The target is 6-carboxy-5,6,7,8-tetrahydropterin synthase from Eubacterium sp.

Target sequence: MKAITKYYVGYSIEISHSVDNVREHAHEHSVEVNMVISIGGKMATNWIEGIDAFIKKEVMFYDEAYLNEHEEFGGNATIENLAEVLYERIVRLLEPKGVILHRLSIGETPLRQYIITDRT

Starting nanobody, numbered sequentially along the chain: QVQLQESGGGLVMTGGSLRLSCAVSGRTPGGYDFAWFRQAPGKEREFVSGMAIADKKIYSADSVKDRFTISRDKTKNTVYLQMNSLKPEDTAVYYCAAVESYDDDAVRRPGALDYWGQGTQVTVSS

Predicted structure:
């Protein structure tokens, strides 16, 4: 039985949001988005680098974003909902490539993180 | 799964300006890179300008550098090409294109682009 290789992938982004939907009142956050993925069977090293780049593009889409103006958050412009939206997008990105997203976490510090695991 | 629809083309005098829009629809991951290409009659499609999102890189052909600017509105899923100081040699059908690739340079190669719009005509008169 072959061992299943899992990879830890992470990026930092800057986001802002406001309770009152006034951009001038926005609060800025530097957040880390971390993920654990697995790839079926063995893959060449350059395939791993390609997967990392695809994930990076999805995460960096929100770099420097004022979350309140993005419709996908449905008026709930929180870091937790950003994690939910990112999770769904990255699962959809990875499924046709045969890559499984096992865990996504988001947080401002290593000591407090919002974590999503084991969704269908 | 991505669909691209260009608009904003038309007839303009030499020295004029136009802004092309590319509406992006369908199930769109945030990670696509975009480019504008153009094709004059009897010529191959040529690269105009492109953008790679992760590194915030913008590429432009030398012939349009300083005159054309690509941009994107992520909240409206729209890519733009602002064309200033238009010349008769800019006359062409302009195409919006998209690629899902780890190679940021892929936006420069027409064979690497996964999705194409229908094109919009730009005609620059003397």

All structures and effects described here are computed predictions, not measurements.

The first variant carries two CDR1 mutations, Thr28 to Asp and Gly30 to Ser, and is a better predicted binder than the starting design. Thr28 has no stable contact, whereas Asp28 forms a salt bridge with target Arg92. Gly30 hydrogen-bonds to target Glu58 through its backbone; Ser30 also bonds to Glu58 and adds contact with target Phe61. Elsewhere, binder Ile53 gains contact with target Met60, and binder Glu100 now lies near the like charge of Glu58. Either mutation could account for the gain. Both are kept, and this variant becomes the reference.

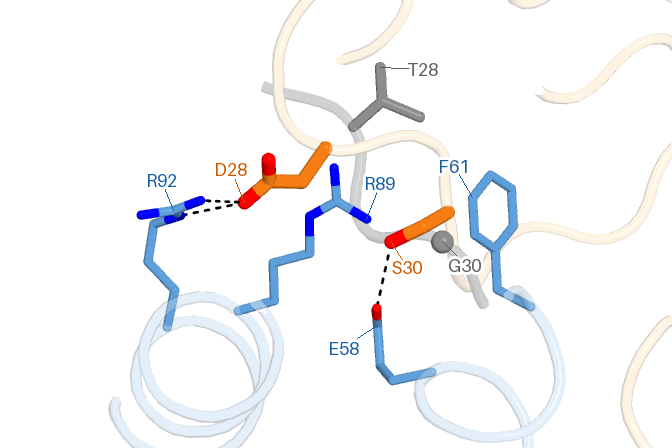
Thr28 to Asp and Gly30 to Ser, with old side chains in gray, new ones in orange, and target Glu58, Phe61, Arg89 and Arg92 in blue. Each close-up shows one of several predicted models, with close polar atoms joined by dashes; the text goes by what most predictions agree on, which may be fewer bonds.

With Asp55 to Glu in CDR2 and Tyr102 to Phe in CDR3, the modelled interface deteriorates sharply. In the reference, Asp55 pairs with target Lys56, and Tyr102 rests against target Gly50 and Phe54. The mutations only lengthen an acid and remove a hydroxyl, yet the variant cannot be placed reliably on the target. Their effects cannot be separated, and neither is kept.

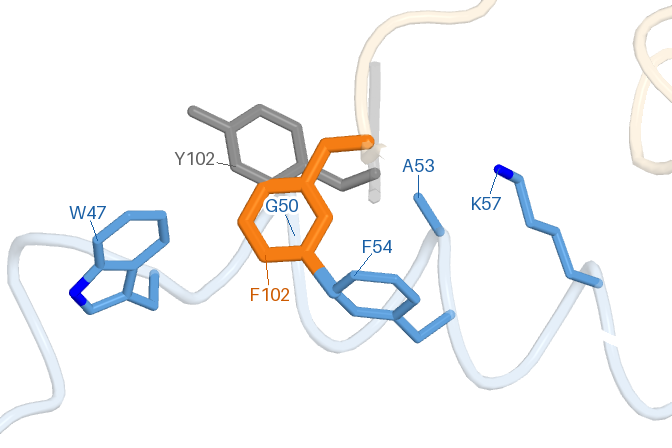
Tyr102 to Phe, with target Trp47, Gly50, Ala53, Phe54 and Lys57.

Gly31 to Ala, in CDR1, is predicted to be very harmful. The backbone of Gly31 hydrogen-bonds to target Glu58, while Ala31 only grazes target Lys57, Glu58 and Leu93. The nanobody shifts, Asp28 loses its salt bridge to target Arg92, and Ile53 loses contact with target Lys57 and Met60. So much disruption from one methyl group suggests that the loop needs the small size or backbone freedom of glycine, which stays.

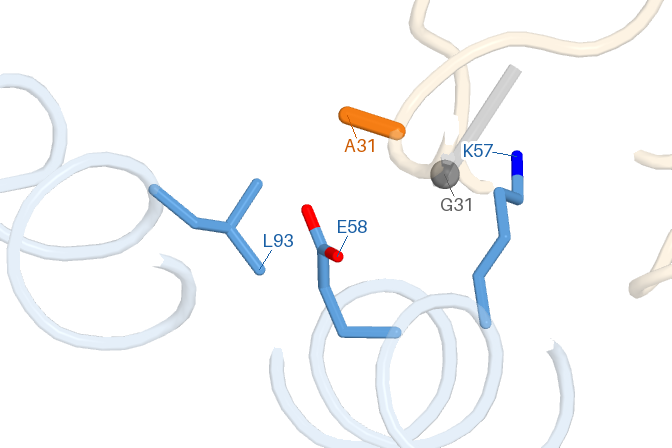
Gly31 to Ala, with target Lys57, Glu58 and Leu93.

The modelled interaction gets stronger with Glu100 to His in CDR3. Both side chains lie against target Phe54, but glutamate also puts a negative charge close to target Glu58. Histidine is largely neutral and has a ring suited to an aromatic neighbour. It gains no new partner, so relief of charge repulsion is the likely explanation. His100 joins Asp28 and Ser30 in the new reference.

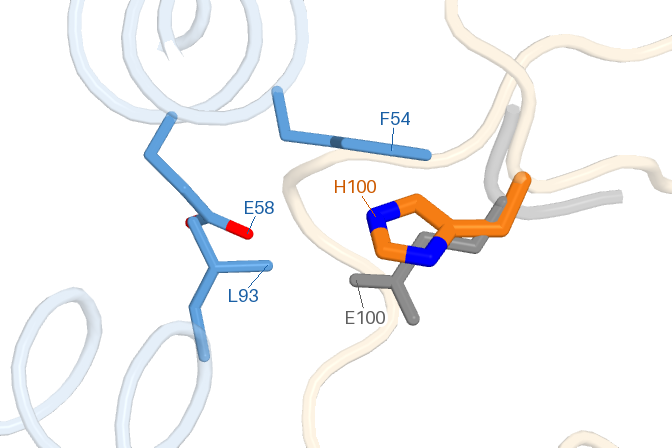
Glu100 to His, with target Phe54, Glu58 and Leu93.

Combining Gly31 to Thr with Asp33 to Leu, both in CDR1, gives a much poorer predicted binder. No dependable binding position emerges. Threonine puts a branched side chain where Gly31 bonds to target Glu58, and leucine cannot reproduce the salt bridge from Asp33 to target Lys57. Either could be responsible, and the reference stands.

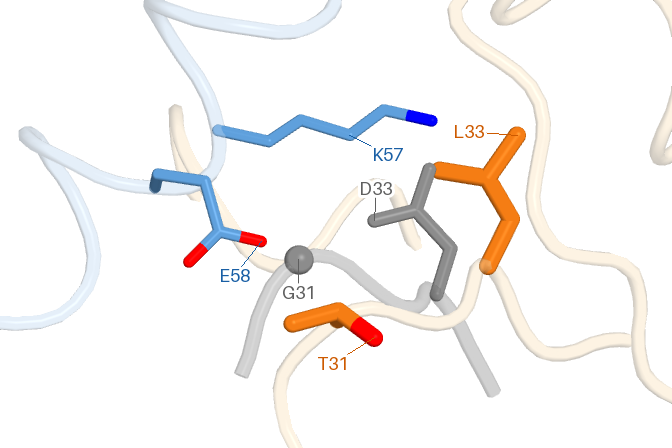
Gly31 to Thr and Asp33 to Leu, with target Lys57 and Glu58.

When Ser30 to Gly is paired with Lys56 to Trp in CDR2, the modelled interaction becomes far weaker. The placement of the nanobody is uncertain. Reverting to glycine removes the serine side chain beside target Glu58 and Phe61. Binder Lys56 forms salt bridges with Asp63 and Glu64 in a target loop, which a bulky, uncharged tryptophan cannot do. Losing that charge pairing may matter, but it is not tested alone. Both mutations are dropped.

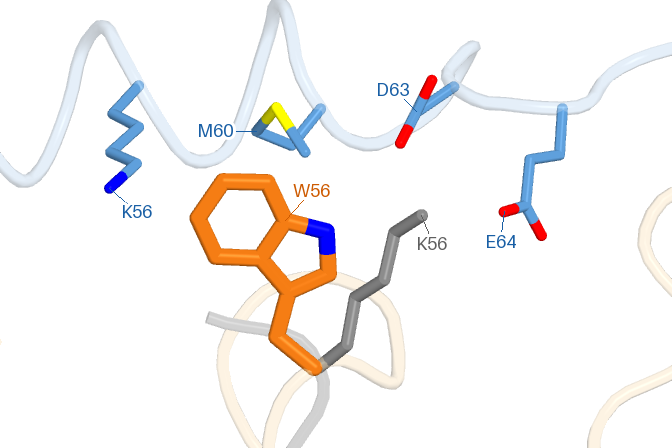
Binder Lys56 to Trp, overlaid on the reference pose, with target Lys56, Met60, Asp63 and Glu64.

Ser30 to Asn is predicted to be strongly harmful. Asparagine keeps the contact with target Phe61 but hydrogen-bonds to target Arg89 instead of Glu58. Binder Gly31 also loses its bond to Glu58, Ile53 leaves target Met60, and binder Lys56 fits less closely against target Asp63. The larger side chain appears to unseat CDR1 from Glu58, at a cost the new hydrogen bond does not repay. Serine is retained.

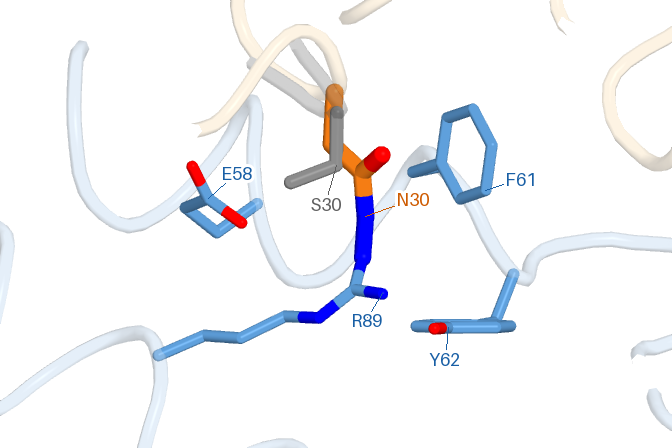
Ser30 to Asn, with target Glu58, Phe61, Tyr62 and Arg89.

The modelled interface deteriorates severely with Gly31 to Asp and Tyr102 to Phe. The complex has no well-defined arrangement. Aspartate would bring both bulk and negative charge to the point where Gly31 meets target Glu58, while phenylalanine keeps the ring that faces target Gly50 and Phe54. The alanine result makes position 31 a plausible cause, but a role for the missing tyrosine hydroxyl cannot be excluded. Neither mutation is adopted.

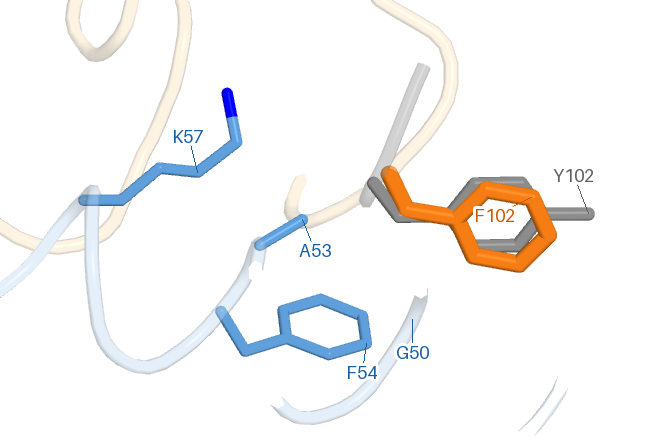
Tyr102 to Phe, overlaid on the reference pose, with target Gly50, Ala53, Phe54 and Lys57.

On its own, Tyr102 to Arg yields a far poorer predicted binder. Tyrosine spans Gly50 and Phe54 on a target helix, whereas arginine keeps only the Gly50 contact. A flexible, charged side chain probably covers this nonpolar patch less well than tyrosine does, and the reference is unchanged.

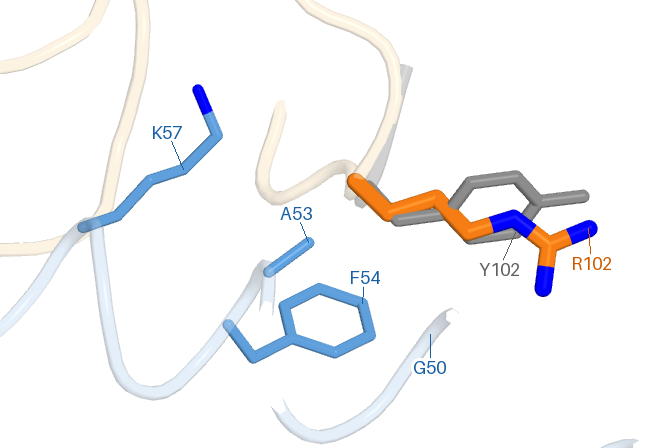
Tyr102 to Arg, with target Gly50, Ala53, Phe54 and Lys57.

Ser30 to Leu makes the modelled interaction much weaker. Leucine might seem a good neighbour for target Phe61, but it has no hydroxyl to offer target Glu58, and the variant finds no convincing position on the target. Together with the asparagine result, this suggests that position 30 has little spare room. Ser30 remains.

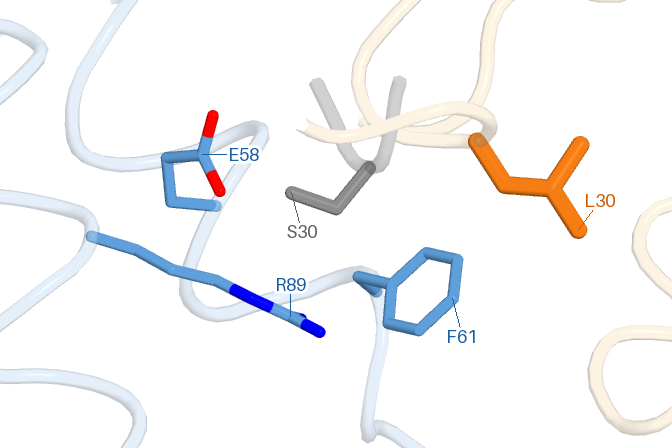
Ser30 to Leu, overlaid on the reference pose, with target Glu58, Phe61 and Arg89.

Asp33 to Asn is predicted to be highly harmful. The amide is nearly the same size and shape as the acid but lacks the charge needed for a salt bridge with target Lys57, and the nanobody can no longer be positioned with confidence. This points to the negative charge itself as the important feature, and aspartate is kept.

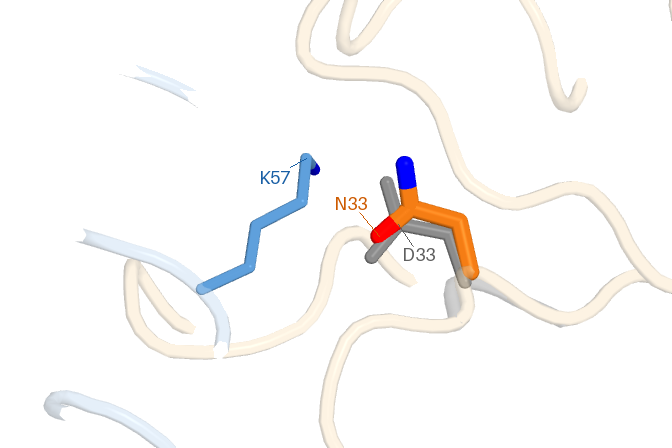
Asp33 to Asn, overlaid on the reference pose, with target Lys57.

A variant with Asp33 to Gln and, in CDR3, Asp104 to Tyr is a much poorer predicted binder. In the reference, both aspartates form salt bridges with target Lys57. The neutral replacements leave that lysine without either acidic partner, and no reliable complex is obtained. Since neutralizing position 33 alone already has a large effect, the contribution of Asp104 remains unresolved. Both aspartates stay.

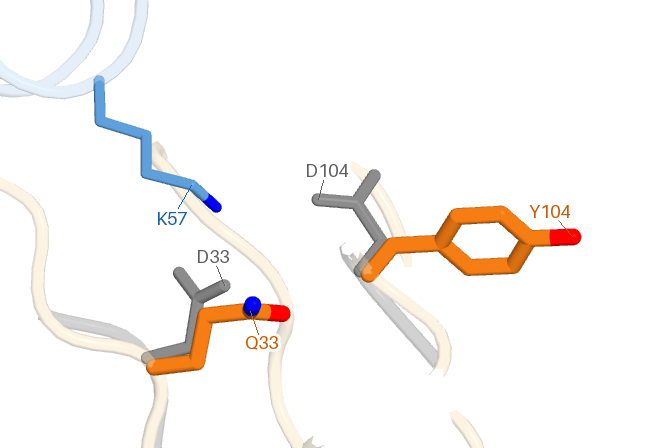
Asp33 to Gln and Asp104 to Tyr, overlaid on the reference pose, with target Lys57.

With Gly31 to Lys and Tyr102 to Asn, the modelled interface deteriorates greatly. Lysine could in principle pair with target Glu58, but it only brushes that residue and Arg89, and the backbone bond made by Gly31 is gone. Asn102 touches target Phe54 but not Gly50. Binder Ser30 also loses its bond to Glu58, Ile53 its contact with target Lys57, and framework Arg72 its contact with target Phe61. The damage cannot be assigned to one mutation, and both are discarded.

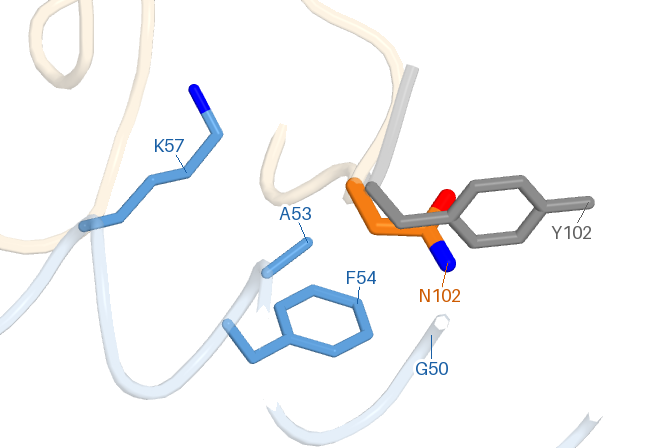
Tyr102 to Asn, with target Gly50, Ala53, Phe54 and Lys57.

Ile53 to Trp in CDR2, together with Pro110 to Val in CDR3, leaves the modelled interaction far weaker. How this variant would sit on the target is unclear. Ile53 nestles against target Lys57, Met60 and Phe61, where tryptophan may be too large. Pro110 has no consistent target contact, but replacing it could alter the shape of CDR3. Neither explanation is isolated, and the reference is retained.

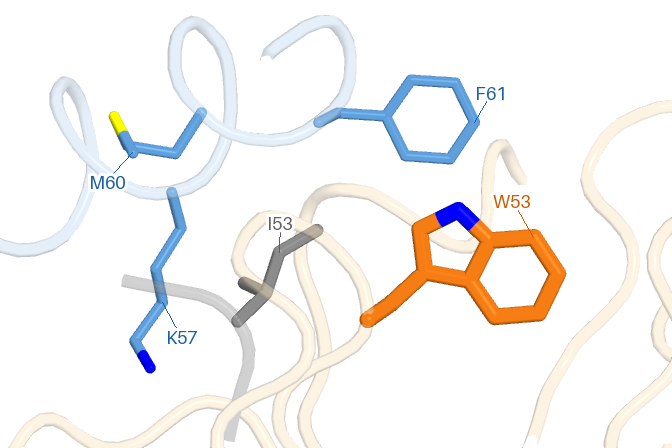
Ile53 to Trp, overlaid on the reference pose, with target Lys57, Met60 and Phe61.

Asp33 to Tyr is predicted to be very harmful. It replaces the acidic partner of target Lys57 with a large neutral ring, and the prediction settles on no credible arrangement. Like leucine, asparagine and glutamine at this position, tyrosine lacks the charge that the salt bridge requires. It is not adopted.

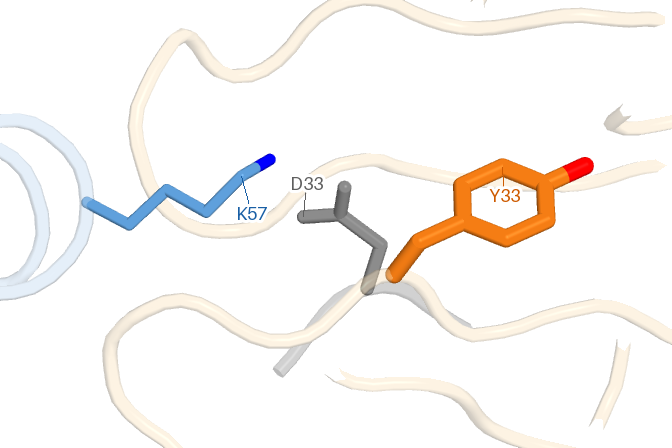
Asp33 to Tyr, overlaid on the reference pose, with target Lys57.

The best design carries Thr28 to Asp, Gly30 to Ser and Glu100 to His. It is a far better predicted binder than the starting nanobody, and its interface is modelled with confidence.

Final sequence: QVQLQESGGGLVMTGGSLRLSCAVSGRDPSGYDFAWFRQAPGKEREFVSGMAIADKKIYSADSVKDRFTISRDKTKNTVYLQMNSLKPEDTAVYYCAAVHSYDDDAVRRPGALDYWGQGTQVTVSS

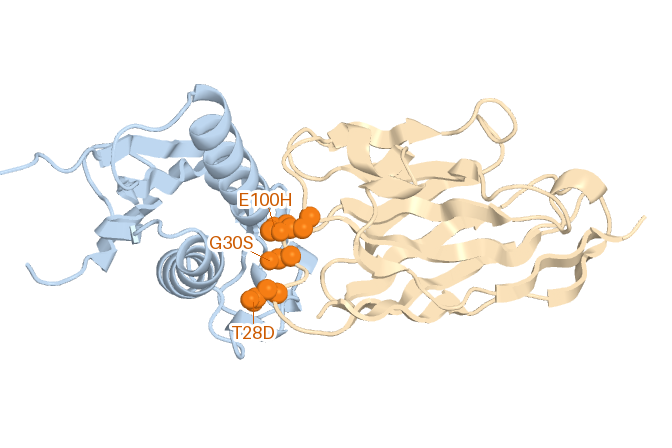
The whole final complex, with the target in pale blue, the binder in pale orange, and side chains that differ from the start as orange spheres.

The predictions favor a binder that matches the charges along the target's helical surface from Gly50 to Phe61 and covers its nonpolar residues. Target Lys57 is central, receiving salt bridges from binder Asp33 and Asp104 and a backbone hydrogen bond from Ser101. Of these, the acid at position 33 has the most direct support. Target Glu58 is best met by a small hydrogen-bonding serine at binder position 30 and glycine at 31, with no acid nearby at 100. Binder His100 and Tyr102 provide rings against target Phe54, and the tyrosine also covers Gly50.

The favored design also keeps contacts whose individual value is untested. Binder Ile53 lies against target Lys57, Met60 and Phe61, framework Arg72 and Lys74 meet Phe61, and framework Thr75 touches target Glu69 and His70. Binder Asp28 pairs with target Arg92, binder Asp55 with target Lys56, and binder Lys56 with target Asp63 and Glu64. The predictions argue most clearly against neutralizing binder position 33, enlarging positions 30 or 31, and replacing Tyr102 with arginine.